# Designing a minibinder against MmoD

The target is the soluble methane monooxygenase-binding protein MmoD from Methylotuvimicrobium: MPKDTYDANDERILLLQDGNYSAYAQDVECMWRWTIYRNKELVQEGCSLSLRSAKEAVDHVMSFYAIAKKN

The starting design is a 79-residue minibinder: MSNLEKLKKAAEDAKKNKEVDFDELEKVVNEWLKEEDDMLIFDLKFSIDQFKRDYDEGRKEAVDKALIYYLDIQIKYLQ

Predicted structure:
């Protein structure tokens, strides 16, 4: 069976999925890179020293998108 | 000097010194936010505050490495 084009990396942890947004974290070189996609387009990324901090950063960014969605 | 150029300078200095000057970085970011609302700068502020907490907990070398990398990423989005 061919691989699903959405399965980019087994090392990524799904942090959240909310409507057309998805966010992941990946342990890279002793830090946690976090990424946020909208409709499979990378719209923001960053890094944190822990998975917990990465989750918190993603939640903060998503609060801006949630405000925009209230419309 | 533009706010972006100030941020770039702070990032370049951190790379040269292998150490982040939190006072200067926070000043640049806070002044930028007073001048305009920008989602990326709000997110940068939030992450800097997280890194500062980690720094105060004694994880200085890890913070300096990660924040230097993080600044490089954010500057690319801001350009």
């Amino acid at each position: 069976m061919p691989k699903d084009t959405y399965d980019a990396n087994d090392e990524r942890i799904l942090l959240l999925q909310d409507g057309n947004y998805s966010a992941y974290a990946q342990d890279v070189e002793c830090m946690w890179r976090w990424t946020i996609y909208r409709n499979k387009e990378l719209v923001q990324e960053g890094c944190s020293l822990s998975l917990r901090s990465a989750k918190e950063a993603v939640d903060h960014v998503m609060s801006f998108y949630a405000i925009a969605k209230k419309n | 000097m533009s706010n972006l150029e100030k941020l770039k300078k702070a990032a370049e200095d951190a790379k040269k010194n292998k150490e982040v000057d939190f006072d200067e970085l926070e000043k640049v970011v806070n002044e930028w936010l007073k001048e305009e609302d920008d989602m990326l700068i709000f997110d940068l502020k939030f992450s800097i505050d997280q890194f500062k907490r980690d720094y105060d907990e004694g994880r200085k070398e890890a913070v300096d490495k990660a924040l230097i990398y993080y600044l490089d990423i954010q500057i690319k989005y801001l350009q």

The site combines a target helix, running from Ser53 to Tyr65, with strands that carry Met31, Trp34 and Gln44 to Ser48. Target Leu49 sits in the loop leading into that helix. The binder's helix 3 lies mainly along the target helix, and its helix 4 along the strands.

All structures and binding outcomes here are predicted by computation, and none has been measured. Each trial makes substitutions in the working design, the best binder so far, and is compared with it.

## Trial 1: Arg53Glu and Tyr69Phe

With Arg53Glu and Tyr69Phe, predicted affinity is essentially unchanged. Arg53 in helix 3 forms a salt bridge with target Glu56, whereas Glu53 finds no stable partner. Phe69 in helix 4 lies against target Met31 and Cys47 just as tyrosine does. Neither the salt bridge nor the hydroxyl appears essential, and the starting design stays.

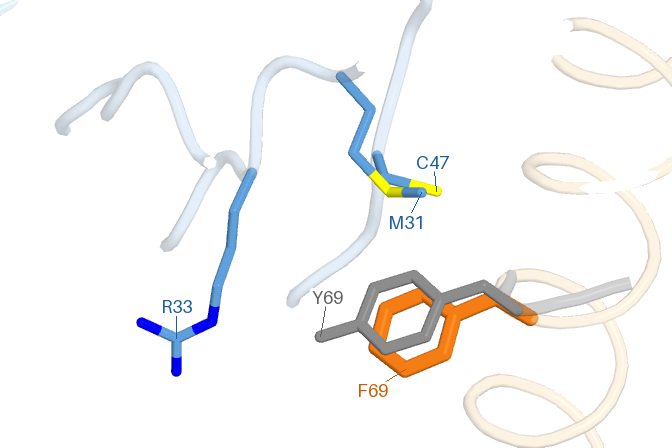
Tyr69Phe beside target Met31, Arg33 and Cys47, with the old side chain gray, the new one orange and target residues blue. Here and below, any dashes link polar atoms that lie close in one sampled model; the text follows the consensus of the predictions, so the two can differ.

## Trial 2: Ala62Pro and Ile73Ala

The variant with Ala62Pro and Ile73Ala is expected to be a weaker binder and is dropped. These helix 4 positions still touch target Leu49 and Glu45 respectively, so the contacts alone do not explain it. Proline may strain the helix, or alanine may bury too little surface.

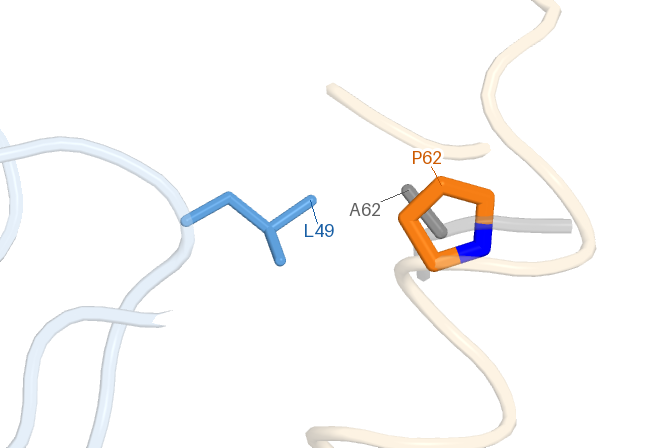
Ala62Pro beside target Leu49.

## Trial 3: Phe51Met and Arg59Tyr

Phe51Met and Arg59Tyr together decrease predicted affinity. The Phe51 ring in helix 3 spans target Cys47, Ser48 and Leu49, but methionine reaches only Cys47. In the binder's loop, Tyr59 loses arginine's contact with target Leu49. Uncovering this hydrophobic side chain is a plausible cost, and the pair is discarded.

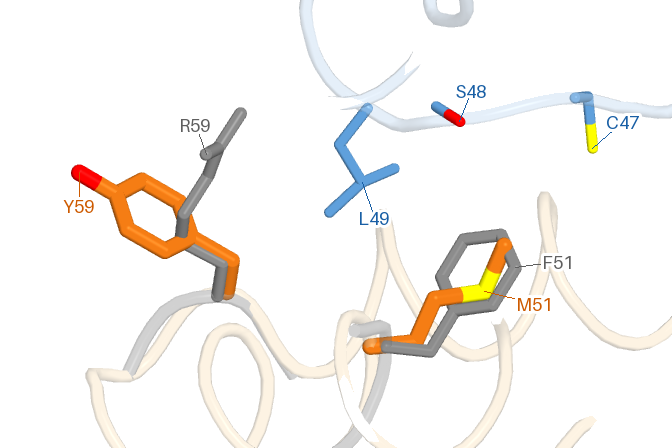
Phe51Met and Arg59Tyr with target Cys47, Ser48 and Leu49.

## Trial 4: Phe51Ile and Ile73Leu

Predicted affinity decreases sharply with Phe51Ile and Ile73Leu, which are rejected. The complex cannot be modelled reliably, so the new contacts are unknown. Branched isoleucine may be a poor substitute for the flat ring over target Cys47 to Leu49, though leucine near target Glu45 could also contribute.

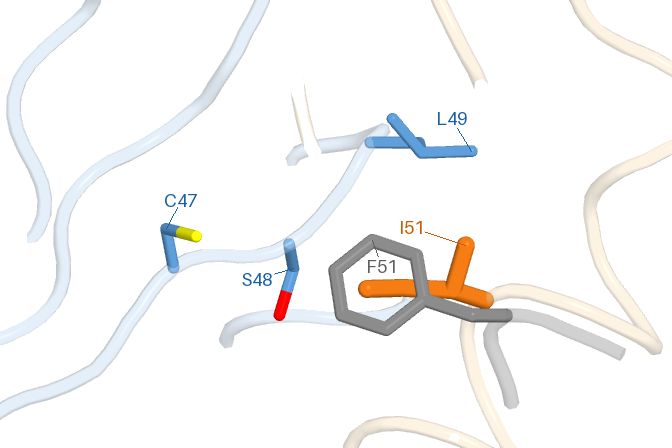
Phe51Ile with target Cys47, Ser48 and Leu49.

## Trial 5: Met39Tyr and Tyr77His

Met39Tyr with Tyr77His leaves predicted affinity about level, and the working design stands. In helix 3, Tyr39 keeps methionine's contact with target Phe64 but loses Tyr65. In helix 4, His77 gives up target Gln44 while still touching and hydrogen bonding to Glu45. Both ends of the interface seem to tolerate some change.

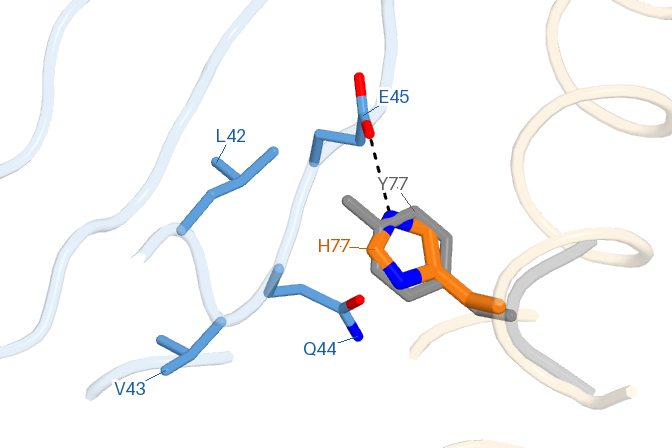
Tyr77His along target Leu42, Val43, Gln44 and Glu45.

## Trial 6: Ala66Val and Tyr70Glu

The design carrying Ala66Val and Tyr70Glu is expected to be a stronger binder and becomes the working design. In helix 4, Ala66 touches only target Met31, while valine also reaches Cys47, Ser48 and Leu49. Tyr70 rests on target Gly46 and Cys47, and Glu70 instead hydrogen bonds to the Cys47 backbone.

Binder Ile73 gains target Gly46 and Cys47, while binder Phe51 loses Cys47. Valine probably fills spare hydrophobic space, and replacing the bulky tyrosine may let the helix settle onto the strand, but their contributions cannot be separated.

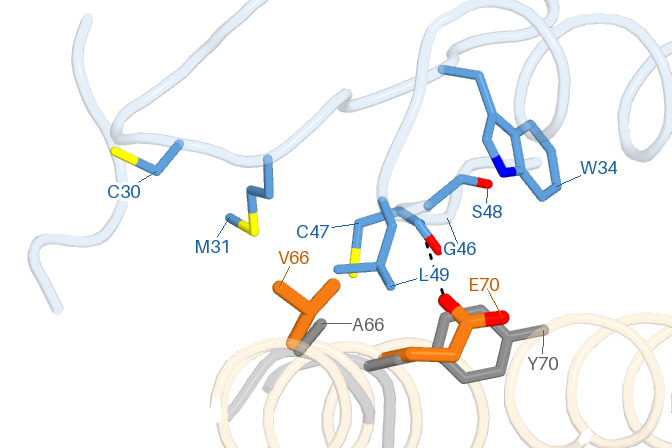
Ala66Val and Tyr70Glu with target Met31 and Gly46 to Leu49.

## Trial 7: Phe42Tyr and Asp43His

Adding Phe42Tyr and Asp43His increases predicted affinity, and both are carried forward. In helix 3, Tyr42 only grazes target His60 and Phe64, where phenylalanine sat against Phe64. His43 retains aspartate's hydrogen bond to target His60 and its packing with His60 and Val61. It gives up target Phe64 and a hydrogen bond to Gln44, but reaches Trp34 and Ala57.

Binder Gln74 now hydrogen bonds to target Gln44, while binder Phe46 loses target Ala57 and binder Tyr69 loses target Cys47. A polar ring may suit this largely hydrophobic patch better than a carboxylate, although His43 is not tested alone.

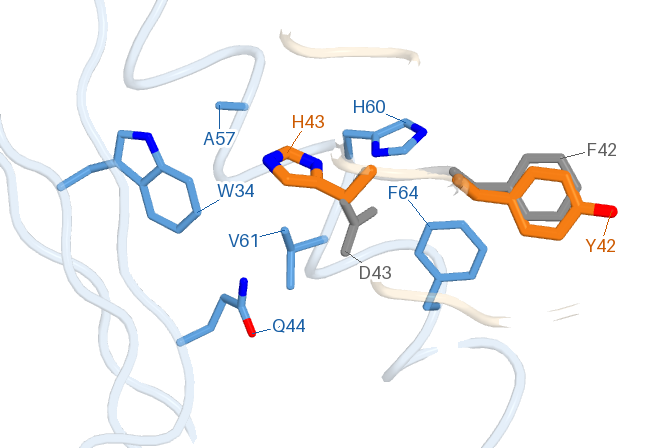
Asp43His and Phe42Tyr with target Trp34, Gln44, Ala57, His60, Val61 and Phe64.

## Trial 8: Glu12Ala and Tyr69Lys

Glu12Ala and Tyr69Lys make little difference to predicted affinity and are not kept. Position 12 in helix 1 has no lasting contact with the target in either form. Lys69 preserves tyrosine's contact with target Met31 and adds Cys47, so its long hydrocarbon stem can apparently stand in for a ring.

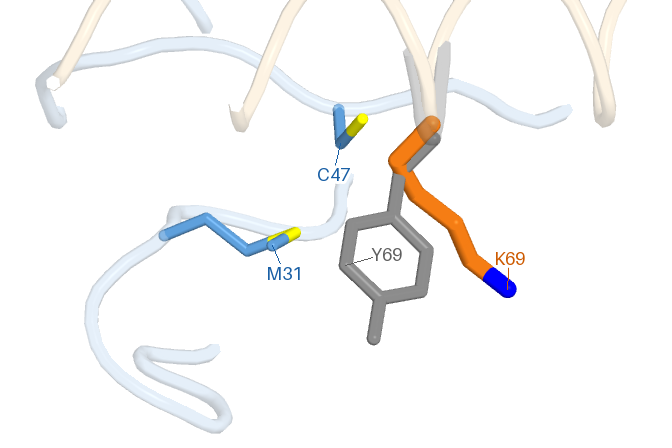
Tyr69Lys beside target Met31 and Cys47.

## Trial 9: Met39Trp and Gln74Tyr

Met39Trp plus Gln74Tyr gives what is expected to be a much weaker binder, and is discarded. Trp39 meets target Phe64 and Tyr65, as methionine does, and binder Glu70 gains packing with target Cys47. In helix 4, however, Tyr74 merely brushes target Trp34 and Gln44, losing glutamine's hydrogen bonds to Gln44 and the Glu45 backbone. Those bonds are the likelier loss, though tryptophan's bulk may also matter.

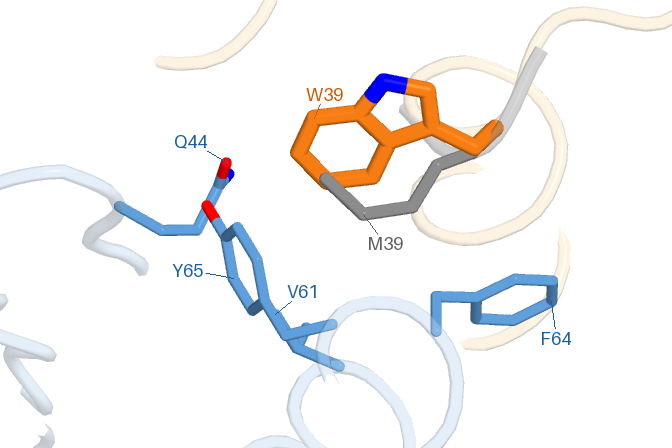
Met39Trp with target Gln44, Val61, Phe64 and Tyr65.

## Trial 10: Asp54Glu and Tyr69Lys

Predicted affinity holds steady with Asp54Glu and Tyr69Lys, so the working design is retained. The longer Glu54 in helix 3 stays against target Leu49 and adds a hydrogen bond to Ser53. Lys69 again touches target Met31 and Cys47, and binder Val63 gains target Leu49. The new hydrogen bond may simply replace one to water.

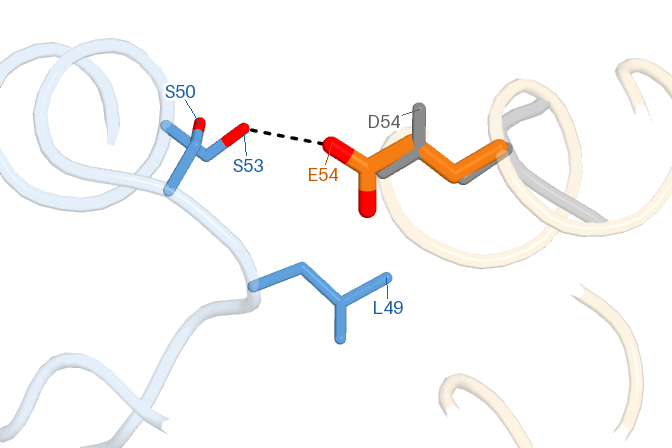
Asp54Glu near target Leu49, Ser50 and Ser53.

## Trial 11: Arg59Lys and Lys76Arg

The exchanges Arg59Lys and Lys76Arg leave predicted affinity much the same and are not adopted. Lys59 loses arginine's contact with target Leu49, while Arg76 in helix 4 just skims target Glu45, which lysine does not hold. Arg59 therefore seems dispensable, pointing toward Phe51Met as the costlier change in trial 3.

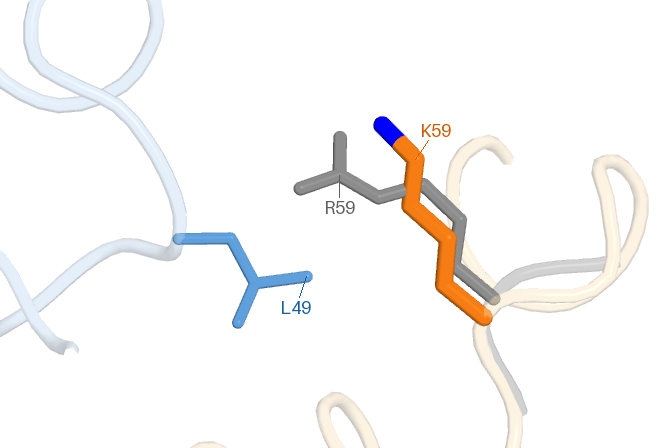
Arg59Lys beside target Leu49.

## Trial 12: Glu70Trp and Tyr77Glu

Glu70Trp and Tyr77Glu bring a large decrease in predicted affinity and are rejected. No dependable binding arrangement emerges. Tryptophan may disrupt the hydrogen bond to the target Cys47 backbone and crowd the strand. Glu77 would put a negative charge beside target Glu45, to which tyrosine and histidine can both donate a hydrogen bond.

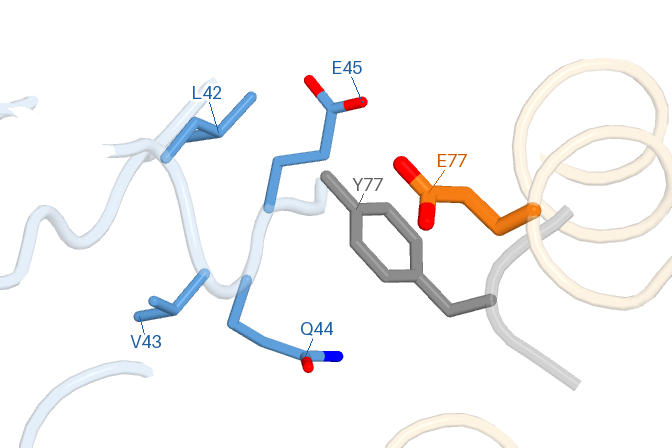
Tyr77Glu along target Leu42, Val43, Gln44 and Glu45.

## Trial 13: Met39Phe and Asp54Glu

With Met39Phe and Asp54Glu, the design is expected to bind about as well as before, and neither is kept. Phe39 stays on target Phe64 and trades Tyr65 for His60 and Val61, apparently an even exchange. Glu54 touches target Leu49 as aspartate does, this time without the hydrogen bond to Ser53.

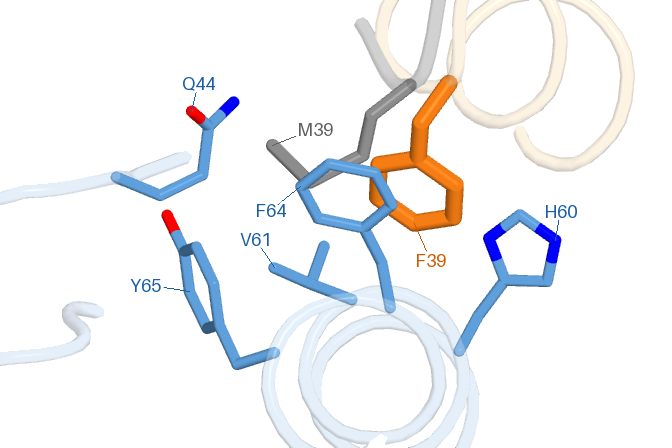
Met39Phe with target His60, Val61, Phe64 and Tyr65.

## Trial 14: Phe46Tyr and Val66Leu

Predicted affinity decreases with Phe46Tyr and Val66Leu, and the pair is set aside. Tyr46 in helix 3 keeps phenylalanine's contacts with target Glu56 and His60. Leu66 holds target Met31 and Leu49 but loses Cys47, which binder Tyr69 picks up. Binder Arg59 leaves target Leu49, and binder Tyr77 gains target Val43. These shifts suggest that leucine is too long for the space, though the added hydroxyl could share the cost.

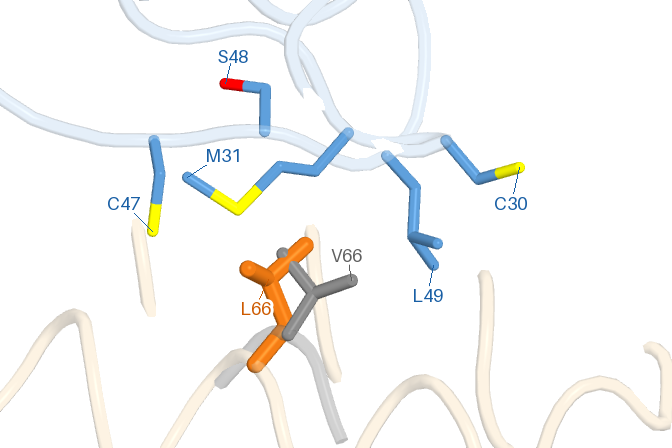
Val66Leu among target Cys30, Met31, Cys47, Ser48 and Leu49.

## Trial 15: Phe46Asn and Phe51Glu

A design with Phe46Asn and Phe51Glu is expected to be a far weaker binder and is dropped. Its placement on the target is too uncertain to assign contacts. Phe46 covers target Glu56 and His60, and Phe51 covers target Leu49. Smaller polar side chains probably cannot replace that buried ring surface.

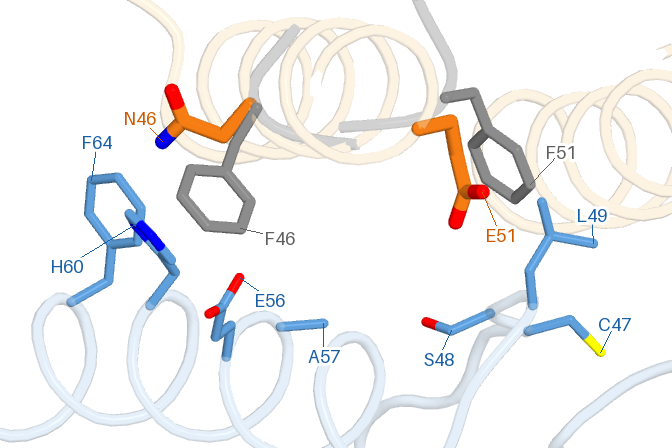
Phe51Glu and Phe46Asn with target Cys47 to Leu49, Glu56, Ala57 and His60.

## Trial 16: Asp54Pro and Val63Arg

Asp54Pro combined with Val63Arg decreases predicted affinity and is not retained. Pro54 loses aspartate's contact with target Leu49, and binder Arg59 loses it too. Arg63 in helix 4 settles against that leucine, which valine hardly reaches, and binder Tyr69 gains target Cys47. Proline lacks a backbone amide hydrogen and may distort helix 3, though arginine's effect is not isolated.

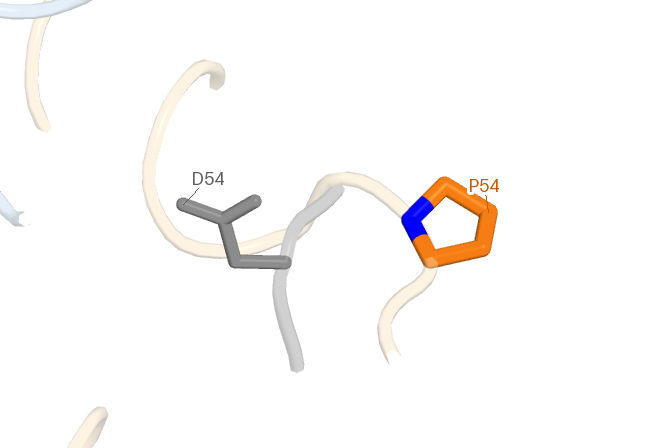
Asp54Pro, with the old binder laid onto the new pose and no target residue close enough to draw.

## Trial 17: Met39Leu and Val66His

For Met39Leu with Val66His, predicted affinity decreases steeply, and the working design stands. Leu39 keeps target Phe64 and Tyr65 and adds Val61. His66 stays on target Met31 and Leu49 and hydrogen bonds to the Cys30 backbone, but loses Cys47.

Binder Leu40, Phe46 and Phe51 gain target Gln44, Ala57 and Cys47 respectively. Binder His43, however, loses target Ala57 and His60, including its hydrogen bond. An oversized residue at 66 may shift the whole binder, although Leu39 could also disturb nearby His43.

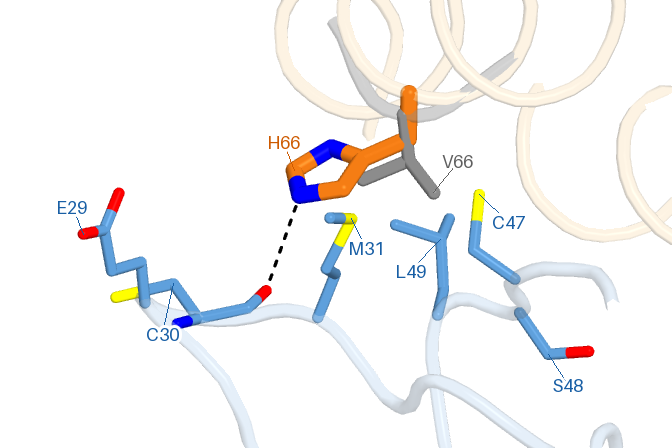
Val66His among target Cys30, Met31, Cys47, Ser48 and Leu49.

## The final design

The best design is the one from trial 7: MSNLEKLKKAAEDAKKNKEVDFDELEKVVNEWLKEEDDMLIYHLKFSIDQFKRDYDEGRKEAVDKVLIYELDIQIKYLQ

It carries Phe42Tyr, Asp43His, Ala66Val and Tyr70Glu. Its interface is modelled with confidence, and it is expected to be a much stronger binder than the starting design.

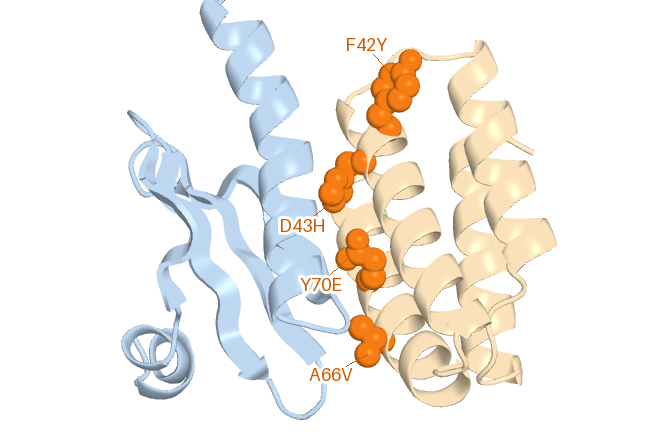
The final complex, with the target pale blue, the binder pale orange and side chains that differ from the start as orange spheres.

## What MmoD wants from a binder

Because substitutions come in pairs, preferences at single positions are inferences. Along binder helix 3, the predictions favor a polar ring, His43, against target Trp34, Ala57, His60 and Val61, with phenylalanines at 46 and 51 covering target His60 and Leu49. Binder Gln50 hydrogen bonds to target Ser53 and Glu56 but is untested.

Along helix 4, they favor compact, hydrophobic Val66 between target Met31, Cys47 and Leu49, and Ile73 over target Glu45 to Cys47. Binder Glu70 and Gln74 supply hydrogen bonds to the target strand's backbone, and position 77 suits a ring that can hydrogen bond to target Glu45.

Binder positions 53, 59 and 69 appear permissive, and 39 accepts methionine, phenylalanine or tyrosine. The predictions argue against prolines in these helices, replacing Phe51, side chains larger than valine at 66, bulky rings at 70 or 74, and an acid facing target Glu45.